Q: What is the target?

A: It is a BspA family leucine-rich repeat surface protein from Listeria monocytogenes, possibly just one domain of it. The site is a patch of loops, which a 63-residue minibinder meets mainly with two helices.

Q: The target sequence is: DTSSVTDMYRVFNGCEKLKKLDVSNFDTSSATAMVQIFRNCSALEKLDVSNFNTSLVTNMRAMFAGCTSLEELDVSNFDTSSVTNMAAMFSDNEKLEKLDLSTFDTSSVTNMGTMFKNCTALKSLFLDNFTHAASSTDMFTGTTSLSYLFVSHNVSNFNGLENTNWYDEKNWVQFSNLSQLQTYHRKQSEPTGYRKGAFLSLTMDAMGGEFEDAKEQKVQSKISGEYWEEVIPVKEGHYFDGWYLDQNFTNKFDFSL

The starting binder is: MLTPNEREIGEAFAEAVKADRDEGDPDALTVEHALGVAWMMGLSPEQREEFREYVREQLRRLQ

The two are predicted to dock like this:
């Protein structure tokens, strides 16, 4: 009876000693569930699932949860259009630094709870085509190294994301907390990338002169560790003597800071 | 008859069966599920039986 091959429930769950596993000969074309397949394969360092056919799969709950030694994972070949449950799918992947889910169609997904919980090494995450899910509790909890999040405008909550400074580098808009970030994101009409941290702005006042665009003020923004560009305005009949932090010209600005 | 990779998969599956049994899960994996794993690997009917027996042997060794 081949009906059992449609459900790959827990097939390698708890294989804590296994450092590598070659599944390249698996035919998964009839699988409808891939729940907890590799859960707690805590010694697994590499896993190639590029041969997996997921077109009939509806449930991927905890599929890679607890793969604490896994350094890379490419799931770009997955067809997720029929998936309804992605809860804990990548939970406790403590060594993954990048996870690109840009090919995921999550339009049928209702549960994304704990999906990235405790991905403590994750630095960049790509959720280009993610959509609303009814449950996303603790989705980003414990992503303490996450410094870049690219996310669909259809995602309205970042439950568990670090409550700290974030900014939209493309548009130079920054947020002092998660609430401000979420409010801003809900107004976006396209996927947007956010970086952890802050940027600095310098408003340069020509004090009656003009910059090359005929404006009397110029604003520059920079990330910490970069240098400000010295832009020199012109004012008829005057000589440029440098930039000052005060209107009495007693505190000269150092562009090397 | 089983290749080294097929034996490694059998060993991994036996560990999963043991882990399920130790948890007392009423829907726990059993040695009989090895036939489904063997089917996914493209094994012949004779090889599927060989794989199941290999899994059973590995499970005994884990106890």
């Amino acid at each position: 009876d081949t009906s059992s091959v449609t459900d790959m429930y827990r097939v390698f769950n708890g294989c804590e000693k296994l450092k590598k596993l070659d599944v390249s000969n698996f035919d998964t074309s009839s699988a409808t569930a891939m729940v907890q397949i590799f859960r707690n394969c805590s010694a697994l360092e590499k896993l190639d699932v590029s041969n997996f056919n997921t077109s009939l799969v509806t449930n991927m709950r905890a599929m890679f949860a607890g793969c604490t030694s896994l350094e890379e994972l490419d799931v770009s070949n997955f067809d997720t259009s029929s998936v309804t449950n992605m809860a804990a799918m990548f939970s406790d992947n403590e060594k993954l630094e990048k996870l690109d889910l840009s090919t995921f169609d999550t339009s049928s997904v209702t549960n994304m709870g704990t999906m990235f919980k405790n991905c403590t090494a994750l630095k960049s995450l790509f959720l280009d085509n993610f959509t609303h899910a009814a449950s996303s509790t603790d989705m980003f909890t414990g992503t303490t190294s996450l410094s870049y999040l690219f996310v669909s405008h259809n995602v309205s909550n970042f439950n568990g994301l670090e409550n700290t400074n974030w900014y939209d580098e493309k548009n130079w808009v920054q947020f002092s907390n998660l609430s401000q970030l979420q409010t801003y994101h809900r107004k976006q009409s396209e996927p947007t990338g956010y970086r952890k941290g802050a940027f600095l702005s310098l408003t340069m006042d020509a004090m009656g002169g003009e910059f090359e665009d005929a404006k009397e003020q110029k604003v520059q923004s920079k990330i910490s560790g970069e240098y400000w560009e010295e832009v020199i305005p012109v004012k008829e009949g005057h000589y440029f003597d440098g930039w000052y932090l005060d209107q009495n010209f007693t505190n000269k600005f150092d562009f090397s800071l | 008859m089983l290749t080294p990779n097929e034996r490694e998969i059998g060993e991994a599956f036996a560990e999963a069966v043991k882990a399920d049994r130790d948890e007392g899960d009423p829907d726990a994996l059993t040695v009989e599920h090895a036939l489904g794993v063997a089917w996914m690997m493209g094994l012949s009917p004779e090889q599927r039986e060989e794989f199941r027996e290999y899994v059973r042997e590995q499970l005994r060794r884990l106890q």

What are the comparisons based on?

A: Every structure and every effect on binding comes from a computational prediction, and none is measured. Each mutant is compared with the parent sequence, meaning the best design so far.

Q: Binder E15, in the first helix, only grazes target C15 and E16. Does E to V at position 15 make the binder stick better?

A: No, predicted binding stays roughly where it is, so E15 remains. Valine rests against target C15, and binder D25 gains a hydrogen bond to target Y9, without a clear net benefit.

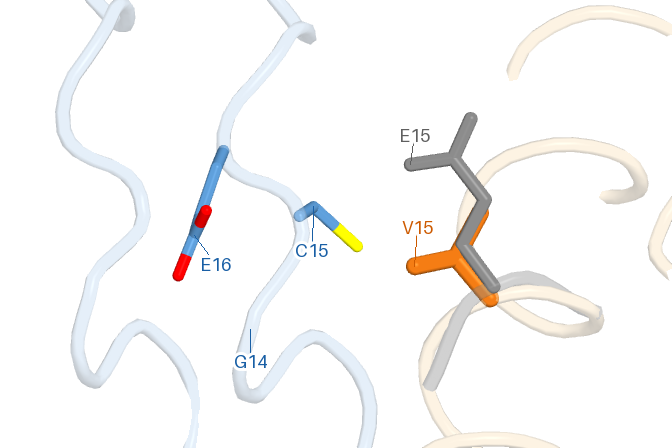
E to V at position 15, with the old side chain gray, the new one orange and target G14, C15 and E16 blue. These views use one predicted model apiece and draw its polar contacts as dashes; the text counts only contacts that most of the models share.

Q: Binder A19, a turn further along, brushes target N13. Does A to V at position 19 improve binding?

A: Yes, it is predicted to, and this mutant becomes the parent sequence. Valine reaches target G14, while binder E15 settles against target C15. The extra methyl groups probably fill space beside the glycine, which has no side chain.

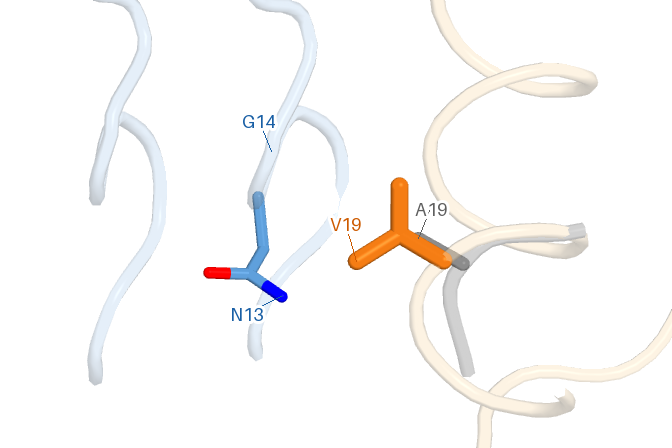
A to V at position 19, beside target N13 and G14.

Q: In the first helix, binder A12 lies against target F12 and L18, and binder E15 against target C15. How does a mutant with A to I at position 12 and E to K at position 15 rank against the parent sequence?

A: Far below it in predicted binding, so both substitutions are dropped. No reliable bound arrangement emerges. Isoleucine may crowd a tight spot, but its effect cannot be separated from the charge reversal.

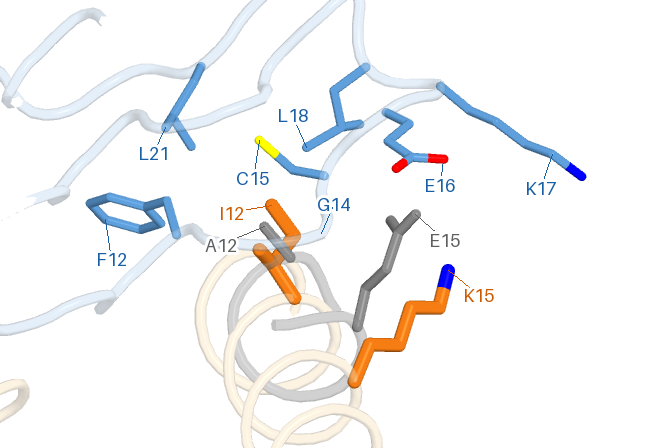
A to I at position 12 and E to K at position 15, near target F12, C15 and L18.

Q: Binder N5, in the first helix, touches target D22 and hydrogen bonds to its backbone. Binder M40, in the second, contacts target M8 and F26 and shares a backbone hydrogen bond with target D27. Would N to K at position 5 with M to N at position 40 be a gain or a loss?

A: A large predicted loss, and neither is kept. The binder cannot be placed with confidence. Losing the N5 hydrogen bond could be responsible, as could putting a polar amide against hydrophobic residues.

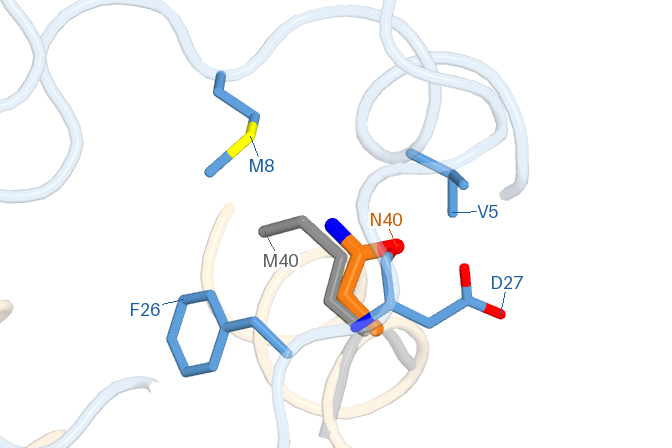
M to N at position 40, overlaid on the parent's pose, with target V5, M8, F26 and D27.

Q: Binder W39, in the second helix, leans on target V5. Does W to E at position 39 make the binder stick better?

A: Yes, modelled binding improves, and E39 is carried forward. Glutamate has no consistent target contact in this mutant, so the contacts do not explain the gain.

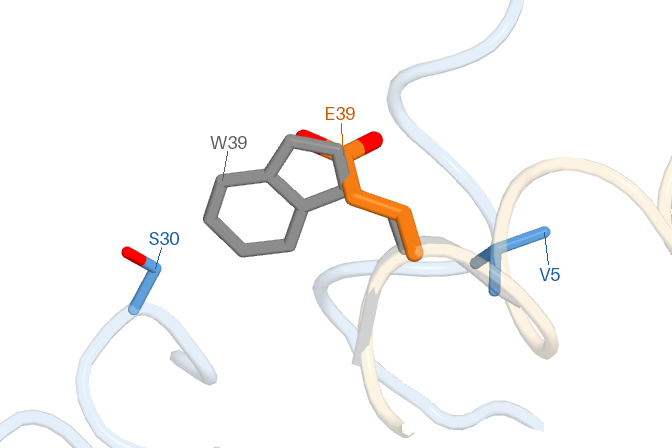
W to E at position 39, with target V5 and S30.

Q: Binder I9, in the first helix, nestles among target F12, L21 and F26. Does I to M at position 9 improve binding?

A: No, it makes predicted binding far worse, so I9 stays. Methionine keeps those partners and also reaches target D22 and V23. Touching more residues need not mean fitting better: branched isoleucine may suit this hydrophobic patch better than a long, flexible chain.

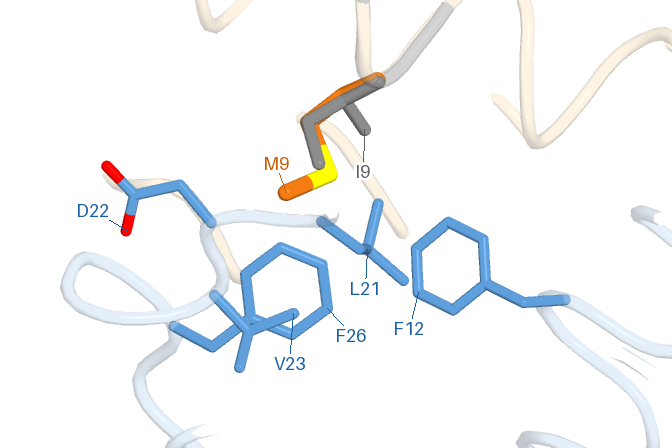
I to M at position 9, among target F12, L21, D22, V23 and F26.

Q: Binder H33, in the second helix, hydrogen bonds to target S4. Where does H to Y at position 33 rank against the parent sequence?

A: Level with it in the predictions, and H33 is retained. Tyrosine finds no lasting partner on the target, which suggests that the hydrogen bond contributes little.

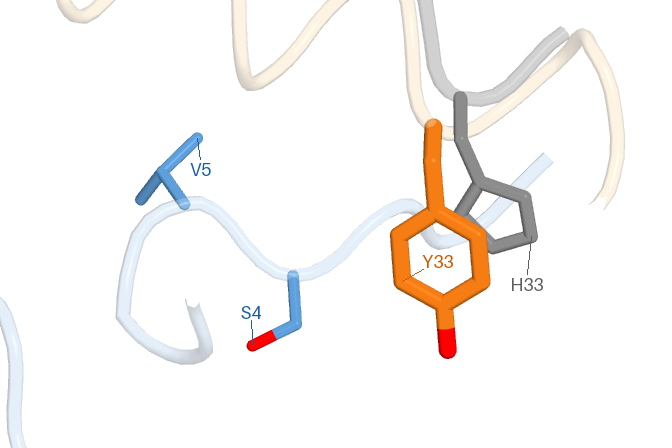
H to Y at position 33, with target S4 and V5.

Q: Binder E15 now touches target C15 and hydrogen bonds to the backbone of target E16. Would E to L at position 15 be a gain or a loss?

A: A large computed loss, so it is discarded. Leucine lies against target G14 and C15, and binder D20 gains contact with target R10. The hydrogen bond disappears, but valine cannot make it either and is tolerated in the starting binder, so leucine's shape may matter more.

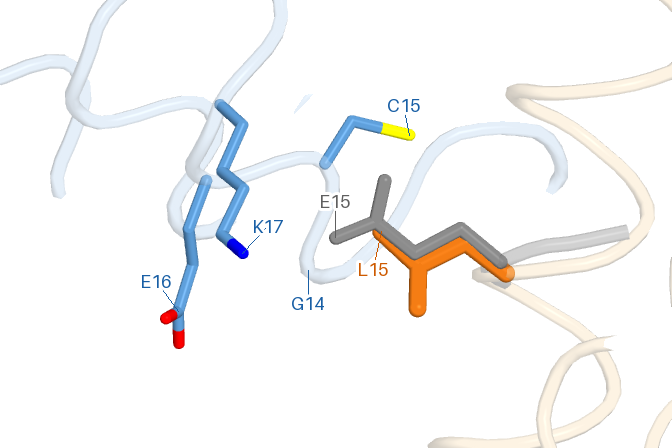
E to L at position 15, near target G14, C15, E16 and K17.

Q: Binder V19 rests on target G14. Does going back, with V to A at position 19, make the binder stick better?

A: No, binding is expected to weaken, and V19 stays. Alanine only skims target N13 and G14, and binder E15 loses its packing against target C15. This supports the idea that valine fills a useful space.

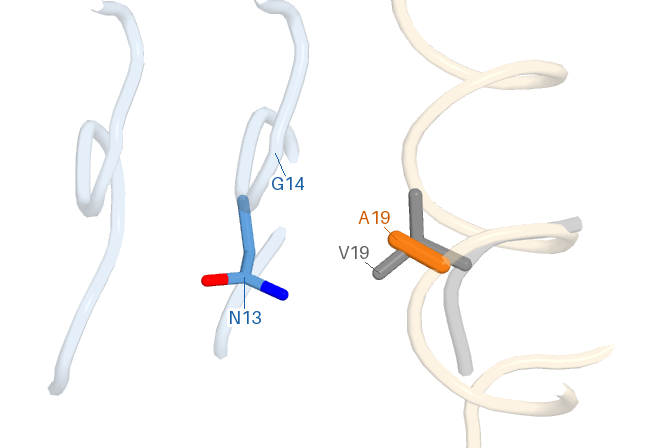
V to A at position 19, beside target N13 and G14.

Q: Binder E15 still meets target C15 and the backbone of target E16. Does E to Q at position 15 improve binding?

A: No, it is predicted to be roughly neutral, leaving the parent sequence unchanged. Glutamine keeps the contact with target C15 without the hydrogen bond, so neither that bond nor the negative charge seems essential.

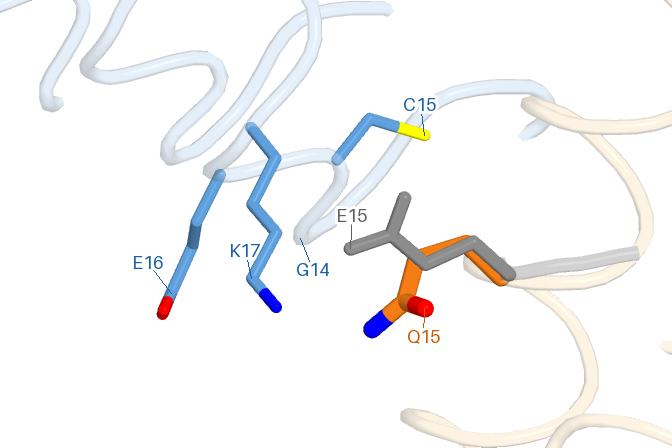
E to Q at position 15, near target G14, C15, E16 and K17.

Q: Binder D25, in the loop between the two helices, forms a salt bridge with target R10. How does D to E at position 25 rank against the parent sequence?

A: Above it in computed binding, and E25 is adopted. Glutamate preserves the salt bridge and also lies against target R10. Its extra methylene group probably lets it pack along the arginine while the charges stay paired.

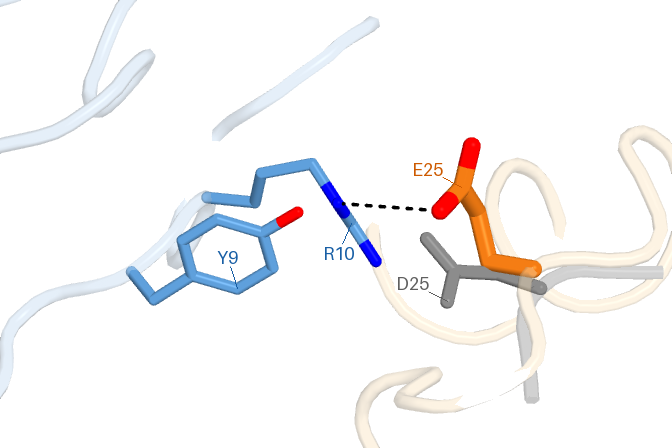
D to E at position 25, with target Y9 and R10.

Q: In this new parent sequence, binder E15 simply rests against target C15. Would E to L at position 15 be a gain or a loss here?

A: Again a predicted loss, though less severe, and E15 remains. Leucine also touches target C15, so the contacts leave the difference unexplained.

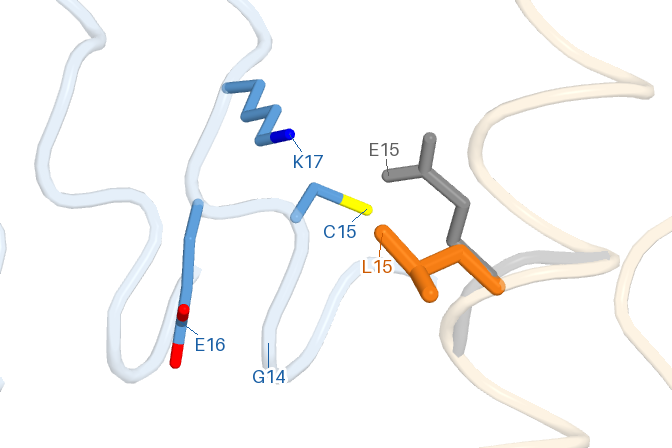
E to L at position 15, with target G14, C15, E16 and K17.

Q: Binder D27, in the loop, grazes target Y9, while binder M40 contacts target M8, F26 and the backbone of target D27. Do D to N at position 27 and M to L at position 40 together make the binder stick better?

A: Yes, predicted binding improves, and both enter the parent sequence. Binder N27 still only grazes target Y9, while leucine keeps methionine's contacts and adds target V5. Better hydrophobic packing is plausible, but removing the loop charge may also count, and neither substitution appears alone.

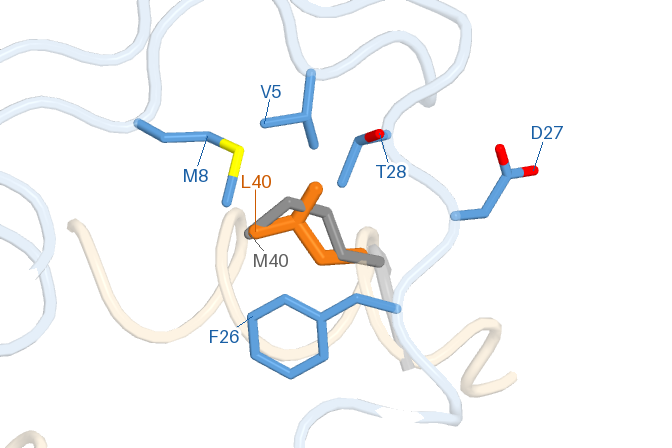
M to L at position 40, among target V5, M8, F26, D27 and T28.

Q: Binder A12 sits against target F12 and L18. Does A to L at position 12 improve binding?

A: No, modelled binding is far worse, so A12 stays. Leucine touches target C15 as well as F12 and L18, while binder E15 loses its contact with that cysteine. The larger side chain probably keeps the helix from seating closely, which also fits the isoleucine double mutant.

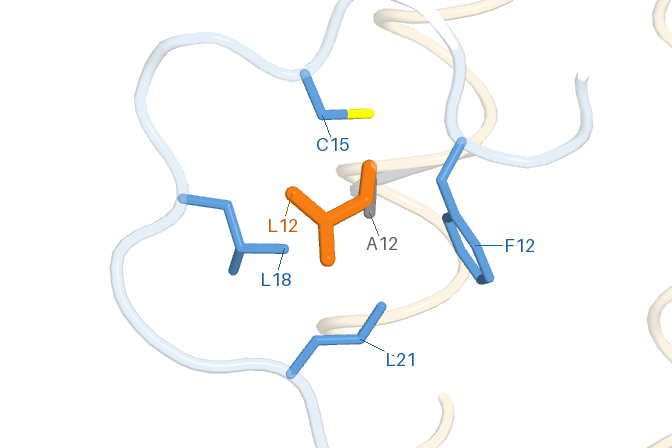
A to L at position 12, among target F12, C15, L18 and L21.

Q: Binder V19 still covers target G14. Where does V to S at position 19 rank against the parent sequence?

A: Below it in predicted binding, so valine is retained. Serine makes only glancing contact with target N13 and G14. Like alanine, it seems too small to fill the space.

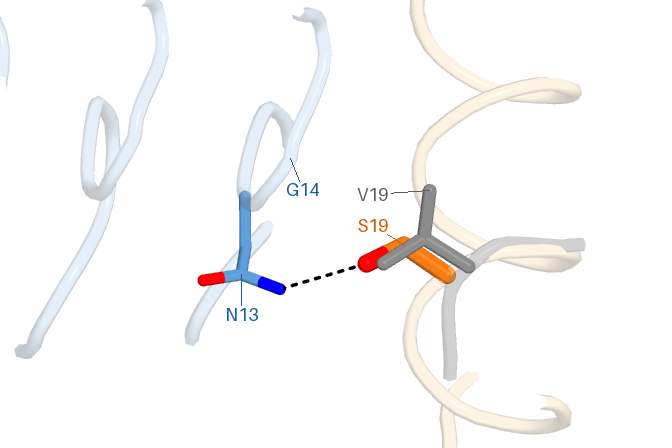
V to S at position 19, beside target N13 and G14.

Q: Binder A16, in the first helix, lies against target F12. Would A to F at position 16 be a gain or a loss?

A: A large loss is predicted, and A16 is kept. There is no trustworthy bound structure to inspect, but a position where alanine already reaches the target probably has no room for an aromatic ring.

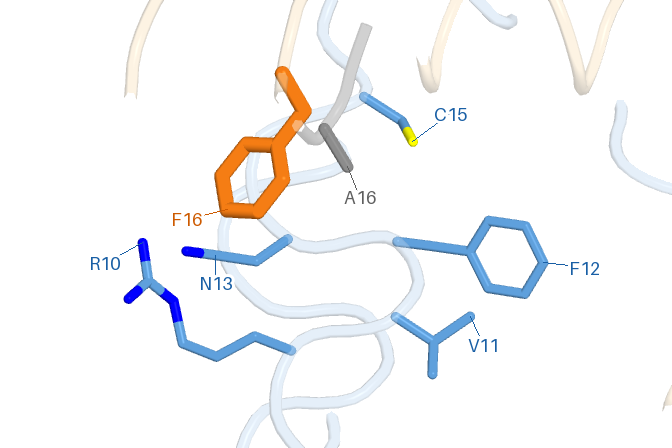
A to F at position 16, near target R10, V11, F12, N13 and C15.

Q: Which design is best overall?

A: The best predicted binder is: MLTPNEREIGEAFAEAVKVDRDEGEPNALTVEHALGVAELMGLSPEQREEFREYVREQLRRLQ

It carries A to V at position 19, D to E at position 25, D to N at position 27, W to E at position 39 and M to L at position 40. Its computed binding is far better than the starting binder's, and its interface is confidently modelled. In this complex, binder E39 does touch target S3, S4 and V5, and hydrogen bonds to the S4 backbone.

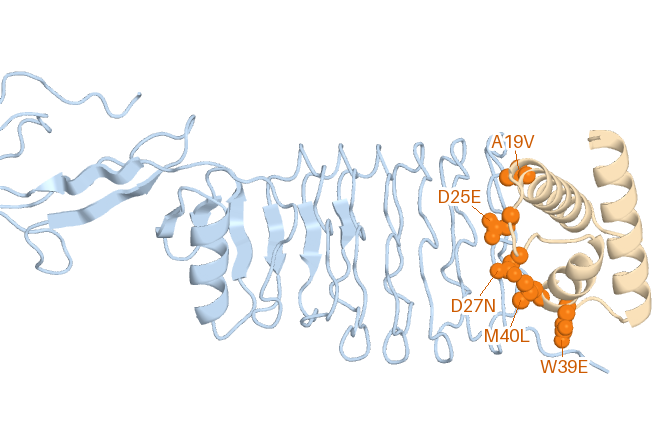
The final complex, with the target pale blue, the binder pale orange and the substituted side chains as orange spheres.

Q: What does this target want from a binder?

A: The predictions favor a closely fitted hydrophobic face on the first helix: isoleucine at position 9 against target F12, L21 and F26, small alanines at positions 12 and 16 against target F12, and valine at position 19 over target G14. Binder N5 meets target D22 and binder F13 meets target V11, though their individual value is untested.

The favored design also surrounds target R10 with acidic side chains, binder D20, E23 and E25, with glutamate preferred to aspartate at position 25. On the second helix, hydrophobic L40 and M41 cover target F26, and glutamate is preferred to tryptophan at position 39.

The predictions argue against bulk at binder positions 12 and 16, methionine at position 9, small side chains at position 19 and leucine at position 15, where valine and glutamine are tolerated.